Our target is a DUF4298 domain-containing protein from Pseudobutyrivibrio: MDTKHISEMEAILDEANEILDTLEQNLNRLNDIQAKIQKLENYYTSKQWIDDFTADEQGLLPQDLKRGVLSEDGISSMLERNKDYMEKIIQR

Our starting binder is a nanobody: DVQLQESGGGLVQAGGSLRLSCAASGSILSLSVIGWWRQAPGKEREFVARINDKSIKVLADSVKGRFTISIDSAENTLALQMNRLKPEDTAVYYCFAIRGNEYWGQGTQVTVSS

Co-folded model of the target and the binder:
């Protein structure tokens, strides 16, 4: 009895389940990070952000400090991406 | 040093519009950031909007879709177009800028009546 077609269908099932499991995991992680994203957005529109940006311009921040949060391009793009994905998830 | 002078405040009925201007000493295009904060009676200053030297605009959630921030380089002014005003928008509006230091204007009163 040739069972190759069963193995082929099982491989498709395994691949589909792996992709769906990964998608679910990432949706859960995205949902879990929303409070942290809100904290970042609050910082981004705060007086603290202004003071930190100004300190960076004055050369007062450590030279080796990662400071991508003081760039408006990356934060703005991330916030827009998050909004778009959350709207797609909520409005299925 | 950067000196900032606001204008365009006033009394307006809810649903109305106002356009605030901020004149800057020196070239406004040389500023790293320029924008608006506001302070309602009894409250701390609240971020409204800003624009940076790469024309990236940031607006507070409470004003998105109603307020527009822009620079008129020919007039050397920052503008805040405020549409569909609400009583909650009543505040003193301050122009601010960053160029090595933080600079603030004296403020202009906006009052939105119901």
């Amino acid at each position: 009895m040739d069972t190759k077609h069963i193995s082929e269908m099982e491989a498709i099932l395994d691949e589909a389940n792996e992709i769906l499991d990964t998608l679910e995991q990432n949706l859960n992680r995205l949902n879990d990070i929303q409070a942290k994203i809100q904290k970042l957005e609050n910082y981004y529109t705060s007086k603290q952000w202004i003071d930190d940006f100004t300190a960076d311009e004055q050369g007062l921040l450590p030279q080796d400090l990662k400071r991508g949060v003081l760039s408006e391009d990356g934060i703005s793009s991330m916030l827009e991406r998050n909004k778009d994905y959350m709207e797609k998830i909520i409005q299925r | 040093d950067v000196q900032l002078q606001e204008s365009g405040g006033g009394l307006v009925q809810a649903g109305g519009s106002l356009r605030l201007s901020c004149a800057a000493s020196g070239s406004i295009l040389s500023l790293s950031v320029i924008g608006w904060w506001r302070q309602a009676p009894g409250k701390e200053r609240e971020f409204v909007a800003r624009i940076n030297d790469k024309s990236i605009k940031v607006l507070a959630d409470s004003v998105k879709g109603r307020f527009t921030i822009s620079i008129d380089s020919a007039e050397n002014t920052l503008a805040l177009q405020m549409n569909r005003l609400k009583p909650e928008d009543t505040a003193v509006y301050y122009c601010f800028a960053i160029r090595g230091n933080e600079y603030w204007g004296q403020g202009t009163q906006v009052t939105v009546s119901s």

The site is mostly helical. Target Y44, W49, I50 and F53 offer hydrophobic surface, flanked by polar residues such as K47, D51, T54, E57 and, in a loop, E72. The nanobody meets it with its three CDR loops and part of its framework. Every structure and binding effect we discuss is computed, and none is measured.

Numbering is sequential along each chain, with no antibody scheme. Each step mutates the current lead, our best design so far.

## Step 1: E102A

We begin in CDR3 with E102A. The glutamate forms a salt bridge with target K47, hydrogen-bonds to T54 and packs against I50 and T54, though it lies near the like-charged D51.

Once this mutation is made, the binder is predicted to grip more loosely than the current lead. No reliable pose emerges, but alanine cannot supply those polar interactions, which may explain the loss.

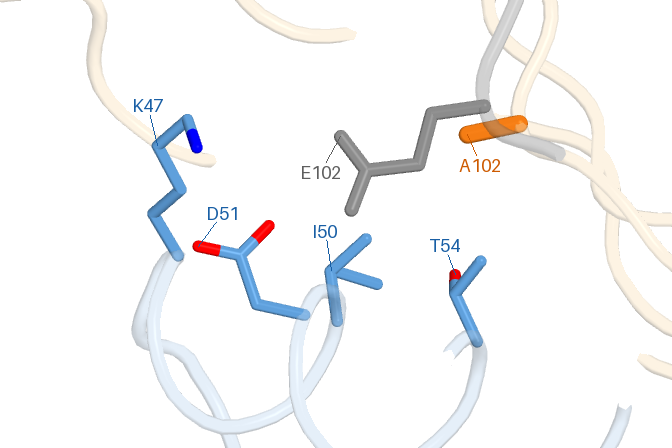
E102A beside target K47, I50, D51 and T54, with the old side chain gray, the new one orange and target residues blue. The close-ups each come from a single predicted structure, whose polar contacts are dashed; a bond that most other predictions lack is treated as absent in the text.

## Step 2: S32A/R50S

Next comes S32A/R50S. In CDR1, S32 touches target F53 and hydrogen-bonds to E57. In CDR2, R50 hydrogen-bonds to the backbone of target Y44, rests on W49 and pairs with E72.

The prediction classes this pair as strongly affinity-reducing. The pose is uncertain, and with both residues losing hydrogen-bonding groups, we cannot divide the blame.

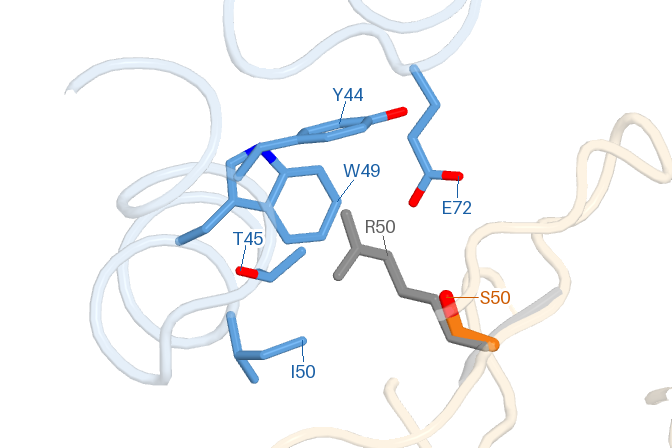
R50S, laid onto the earlier pose, with target Y44, T45, W49, I50 and E72.

## Step 3: E102N

E102N puts a shorter, neutral amide in place of the glutamate that contacts target K47, I50 and T54.

Predicted binding is essentially unchanged, so we keep the lead. Asparagine retains the hydrogen bond to target T54 but loses the salt bridge and packing, while binder N101 loses its bond to target Q58. Relief from repulsion by target D51 may offset those losses.

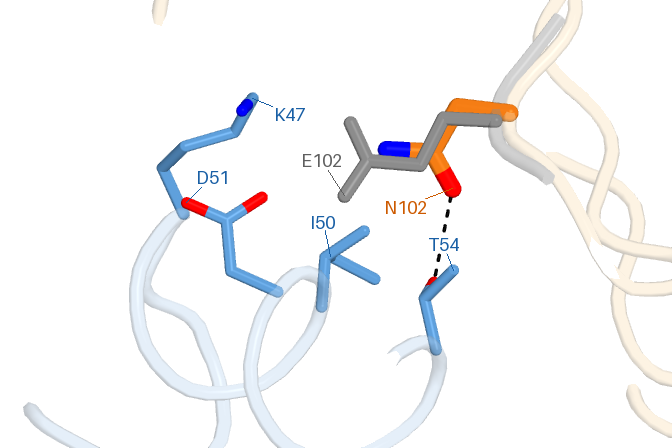
E102N with target K47, I50, D51 and T54.

## Step 4: R50V

R50V places a short, branched side chain where arginine reaches target Y44, W49 and E72.

This variant is predicted to perform far worse than the current lead. We have no dependable pose, but valine has neither arginine's reach nor its hydrogen-bond donors, and either could matter.

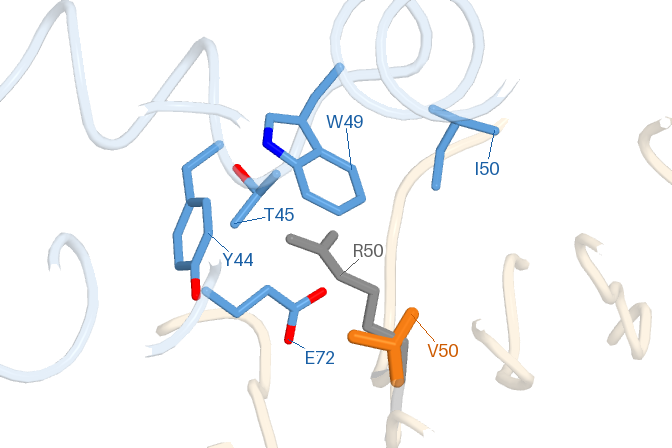
R50V, laid onto the earlier pose, with target Y44, T45, W49, I50 and E72.

## Step 5: R50M/K54H

Now consider R50M/K54H, both in CDR2. R50 engages target Y44, W49 and E72, whereas binder K54 has no consistent contact.

Modelled with the target, this variant appears to be a weaker binder, and its placement is unclear. Methionine keeps much of arginine's length without its polar tip, suggesting that length is not enough, although K54H may contribute.

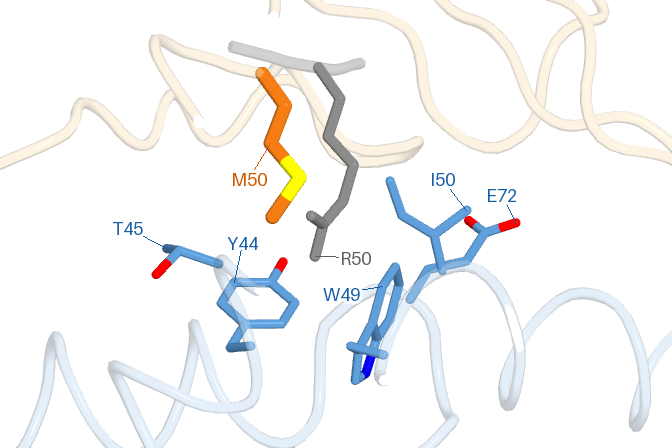
R50M with target Y44, T45, W49, I50 and E72.

## Step 6: N52I

N52I changes a CDR2 asparagine that only brushes target E72.

Set against the current lead, the variant is a weaker binder in the prediction. There is no trustworthy pose to explain why, though a hydrophobic side chain may be a poor neighbor for that carboxylate.

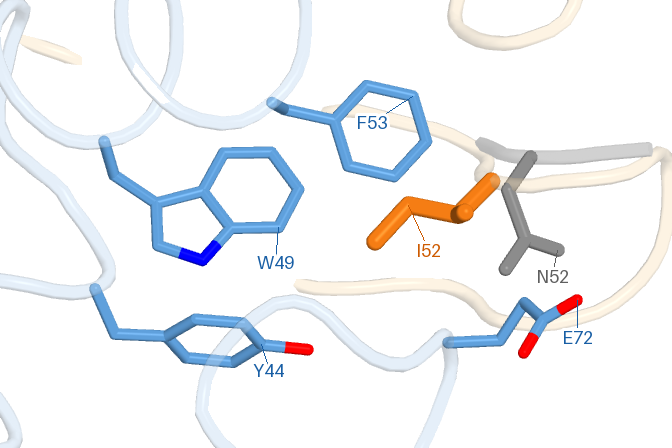
N52I with target Y44, W49, F53 and E72.

## Step 7: R50P/E102D

R50P/E102D alters both the arginine contacting target Y44, W49 and E72 and the glutamate contacting target K47, I50 and T54.

With these mutations, we expect a much looser grip, and the model settles on no clear pose. Proline removes arginine's interactions and may distort the strand, while aspartate shortens the acid's reach. Their effects cannot be separated here.

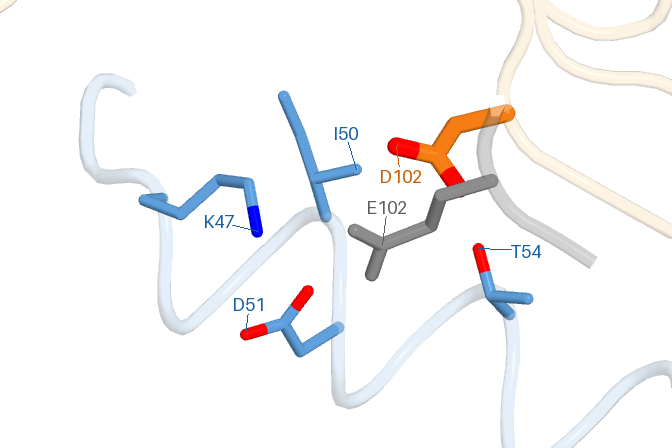
E102D with target K47, I50, D51 and T54.

## Step 8: I98V

I98V trims one carbon from a CDR3 residue that sits against target I50 and F53.

The computed verdict is affinity-enhancing, and this becomes the current lead. Valine keeps target F53 and trades I50 for T54, so the smaller side chain may let the loop seat better. In this model, binder D53 comes near the like-charged target E72, and R50 no longer forms its salt bridge.

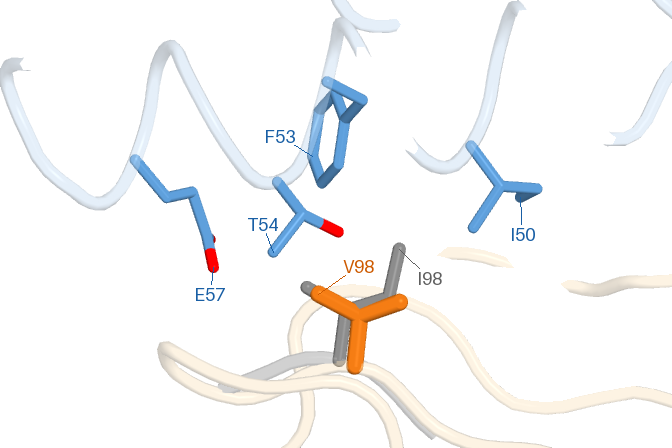
I98V with target I50, F53, T54 and E57.

## Step 9: R50F/D53W

On that lead, R50F/D53W brings two aromatic residues into CDR2. R50 holds the backbone of target Y44 and leans on W49, while binder D53 lies near target E72.

Predicted binding falls sharply, with no convincing pose. Any benefit from removing the charge repulsion is apparently outweighed, perhaps by the lost backbone hydrogen bond or by the added bulk.

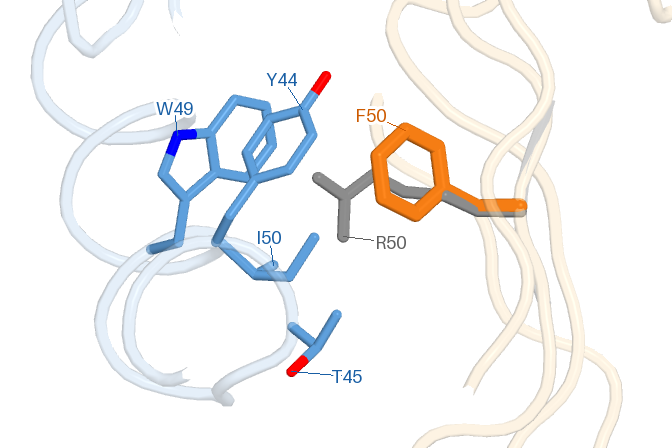
R50F, laid onto the earlier pose, with target Y44, T45, W49 and I50.

## Step 10: R50S

Here R50S is made alone, replacing the arginine that touches target Y44 and W49.

The variant performs far worse than the current lead in the model, and its pose is unresolved. So this mutation can do the damage without S32A. Since the lead lacks the salt bridge to target E72, arginine's value probably lies in its backbone hydrogen bond and packing.

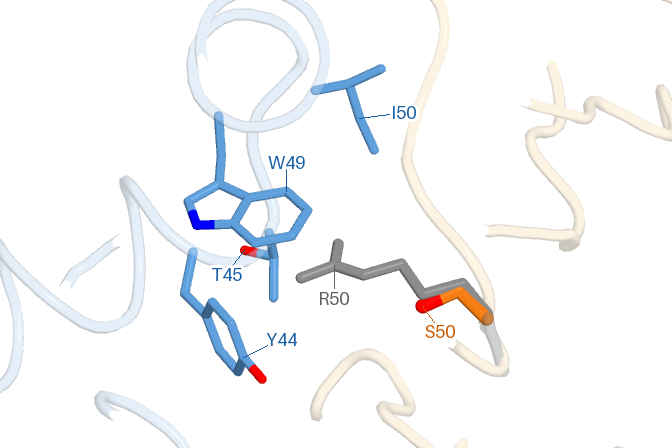
R50S, laid onto the earlier pose, with target Y44, T45, W49 and I50.

## Step 11: I56V

I56V shortens a CDR2 residue resting against target D73.

In the modelled complex, it seems no different as a binder, and the lead stays. Valine only grazes target Y44, E72, D73 and S76, which suggests that isoleucine's extra packing contributes little.

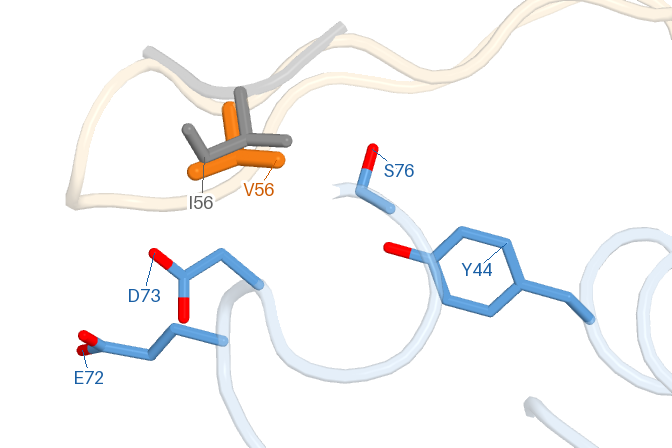
I56V with target Y44, E72, D73 and S76.

## Step 12: E102D

E102D by itself keeps the charge but shortens the side chain that contacts target K47, I50 and T54.

Compared with the current lead, this is a weaker predicted binder, without a reliable pose. Similarly sized asparagine was tolerated, so length alone is an unlikely explanation. Aspartate may keep the repulsion from target D51 while reaching K47 poorly.

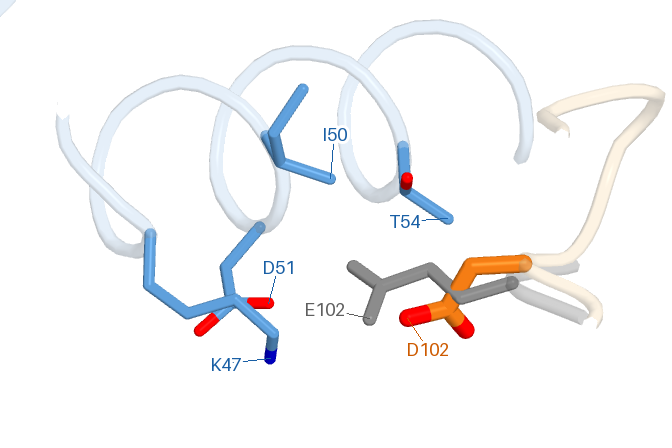
E102D with target K47, I50, D51 and T54.

## Step 13: F96V

F96V replaces the CDR3 phenylalanine that lies against target I50.

Once the ring is gone, the binder is expected to hold more loosely. Valine makes no lasting contact, and binder E102 loses its hydrogen bond to target T54. The ring may both cover target I50 and help position the glutamate.

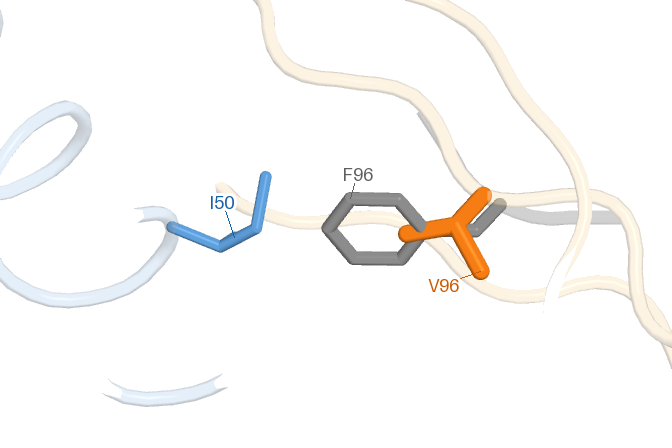
F96V with target I50.

## Step 14: F96W

F96W puts a larger ring at the same contact with target I50.

The model classes it as affinity-reducing. Tryptophan still touches I50, but binder W37 loses target S46, and binder E102 loses its packing on target I50 and its bond to T54. With smaller and larger residues both faring worse, phenylalanine seems to fit the available space.

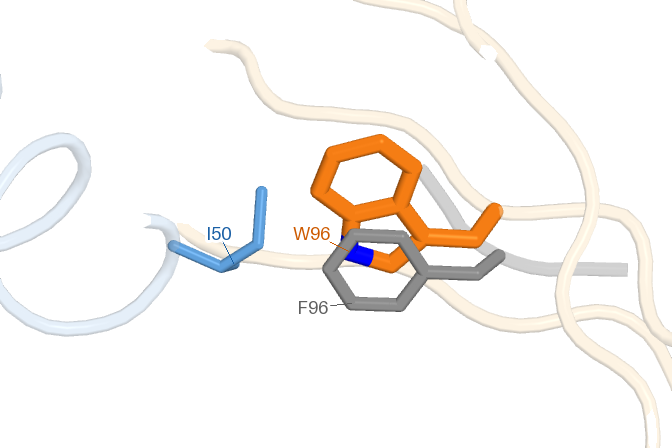
F96W with target I50.

## Step 15: G100R

G100R adds a long, positive side chain in CDR3, where glycine's backbone hydrogen-bonds to target E57 and Q58.

We see no real change in predicted binding, and the lead stands. The backbone bonds persist, and arginine adds one to the backbone of target E57, but no salt bridge. The position evidently has room, though the extra bond may be too exposed to help.

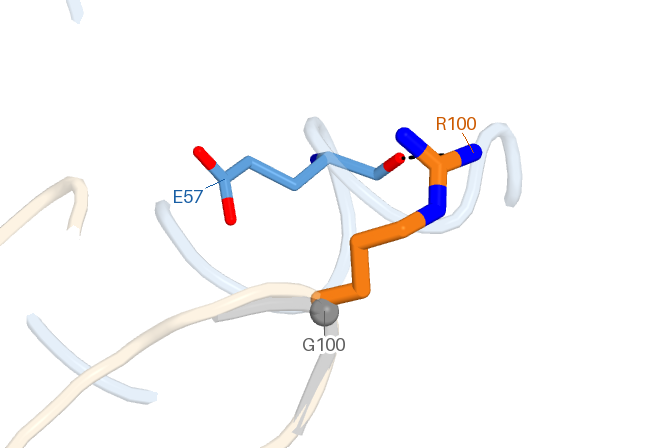
G100R with target E57.

## Step 16: N52L

N52L replaces an asparagine that, in the current lead, hydrogen-bonds to the backbone of target E72.

This variant is predicted to perform worse than the lead. Leucine packs against target W49, F53 and E72, and binder I56 also reaches E72, but the hydrogen bond is gone. Together with N52I, this suggests that the position prefers a polar side chain.

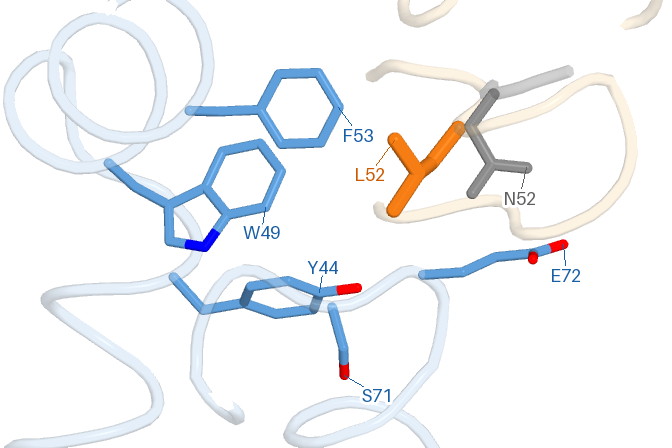
N52L with target Y44, W49, F53, S71 and E72.

## Step 17: D53N

D53N neutralizes the CDR2 aspartate lying near target E72.

Modelled in the complex, the variant looks about as strong a binder as the lead, which we retain. Asparagine makes only a glancing contact with E72, so the repulsion it removes was probably mild.

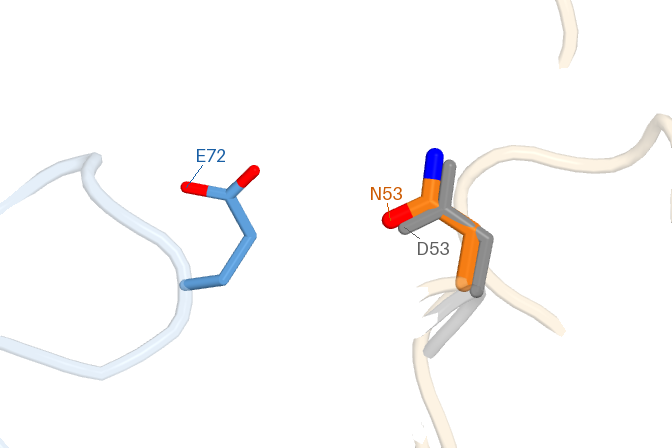
D53N with target E72.

## Step 18: V33W

V33W greatly enlarges a CDR1 residue that touches target F53.

Set against the current lead, it is a stronger predicted binder, and we carry it forward. Tryptophan spans target W49 and F53. Binder R50 gains target I50 and binder I56 gains target E72, although binder W104 loses target K47. Fuller coverage of the aromatic patch is the likely benefit.

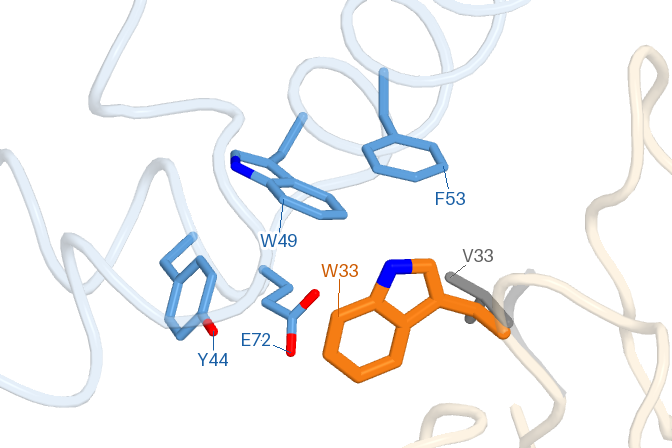
V33W with target Y44, W49, F53 and E72.

## Step 19: N52S/G100Y

N52S/G100Y changes CDR2 and CDR3 together. In the current lead, N52 is only just in contact with target E72, and the G100 backbone bonds to target E57 and Q58.

With both mutations made, the binder is predicted to grip more tightly, and it takes the lead. Serine hydrogen-bonds to target E72, while tyrosine keeps the backbone bonds and lies against target E57. Binder W33 gains contact with target E72 as I56 loses it. A small polar partner and added packing could each help, but neither mutation is tested alone.

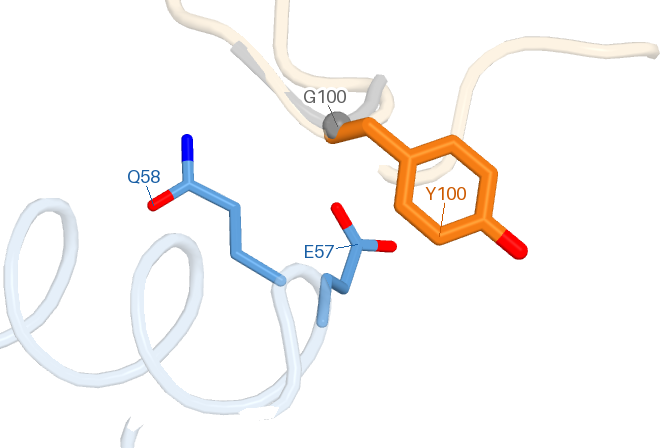
G100Y with target E57 and Q58.

## What this target wants

The best design overall carries V33W/N52S/I98V/G100Y: DVQLQESGGGLVQAGGSLRLSCAASGSILSLSWIGWWRQAPGKEREFVARISDKSIKVLADSVKGRFTISIDSAENTLALQMNRLKPEDTAVYYCFAVRYNEYWGQGTQVTVSS

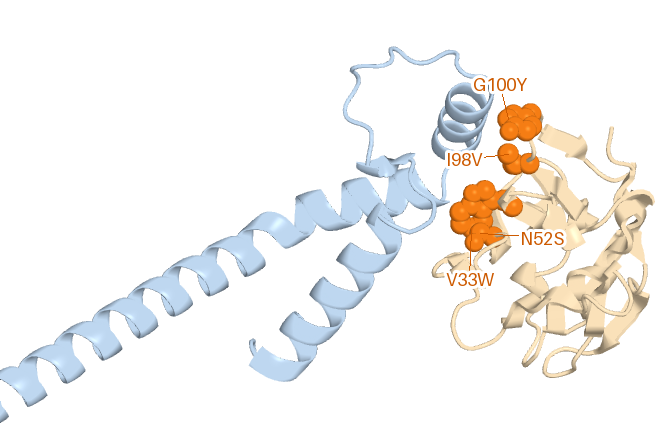
The whole final complex, with the target pale blue, the binder pale orange and side chains that differ from the start as orange spheres.

Its predicted binding is far better than the start's, though the modelled interface is only moderately confident.

The predictions favor hydrophobic side chains sized to their places: tryptophan at binder position 33 across target W49 and F53, phenylalanine at 96 on target I50, and valine at 98 against target F53. Binder S32, W37, F47 and V58 also make contacts, but are not tested individually.

Among polar contacts, they most clearly favor arginine at binder position 50, reaching the backbone of target Y44. Position 102 suits glutamate or asparagine, both of which hydrogen-bond to target T54. A small polar residue at 52 beside target E72 works in combination with tyrosine at 100, whose backbone holds target E57 and Q58. Binder positions 53 and 56 tolerate the conservative changes tried.

The predictions argue against replacing binder R50, resizing F96, putting leucine or isoleucine at 52, or using alanine or aspartate at 102. Added contact is not favored when it costs a well-placed hydrogen bond.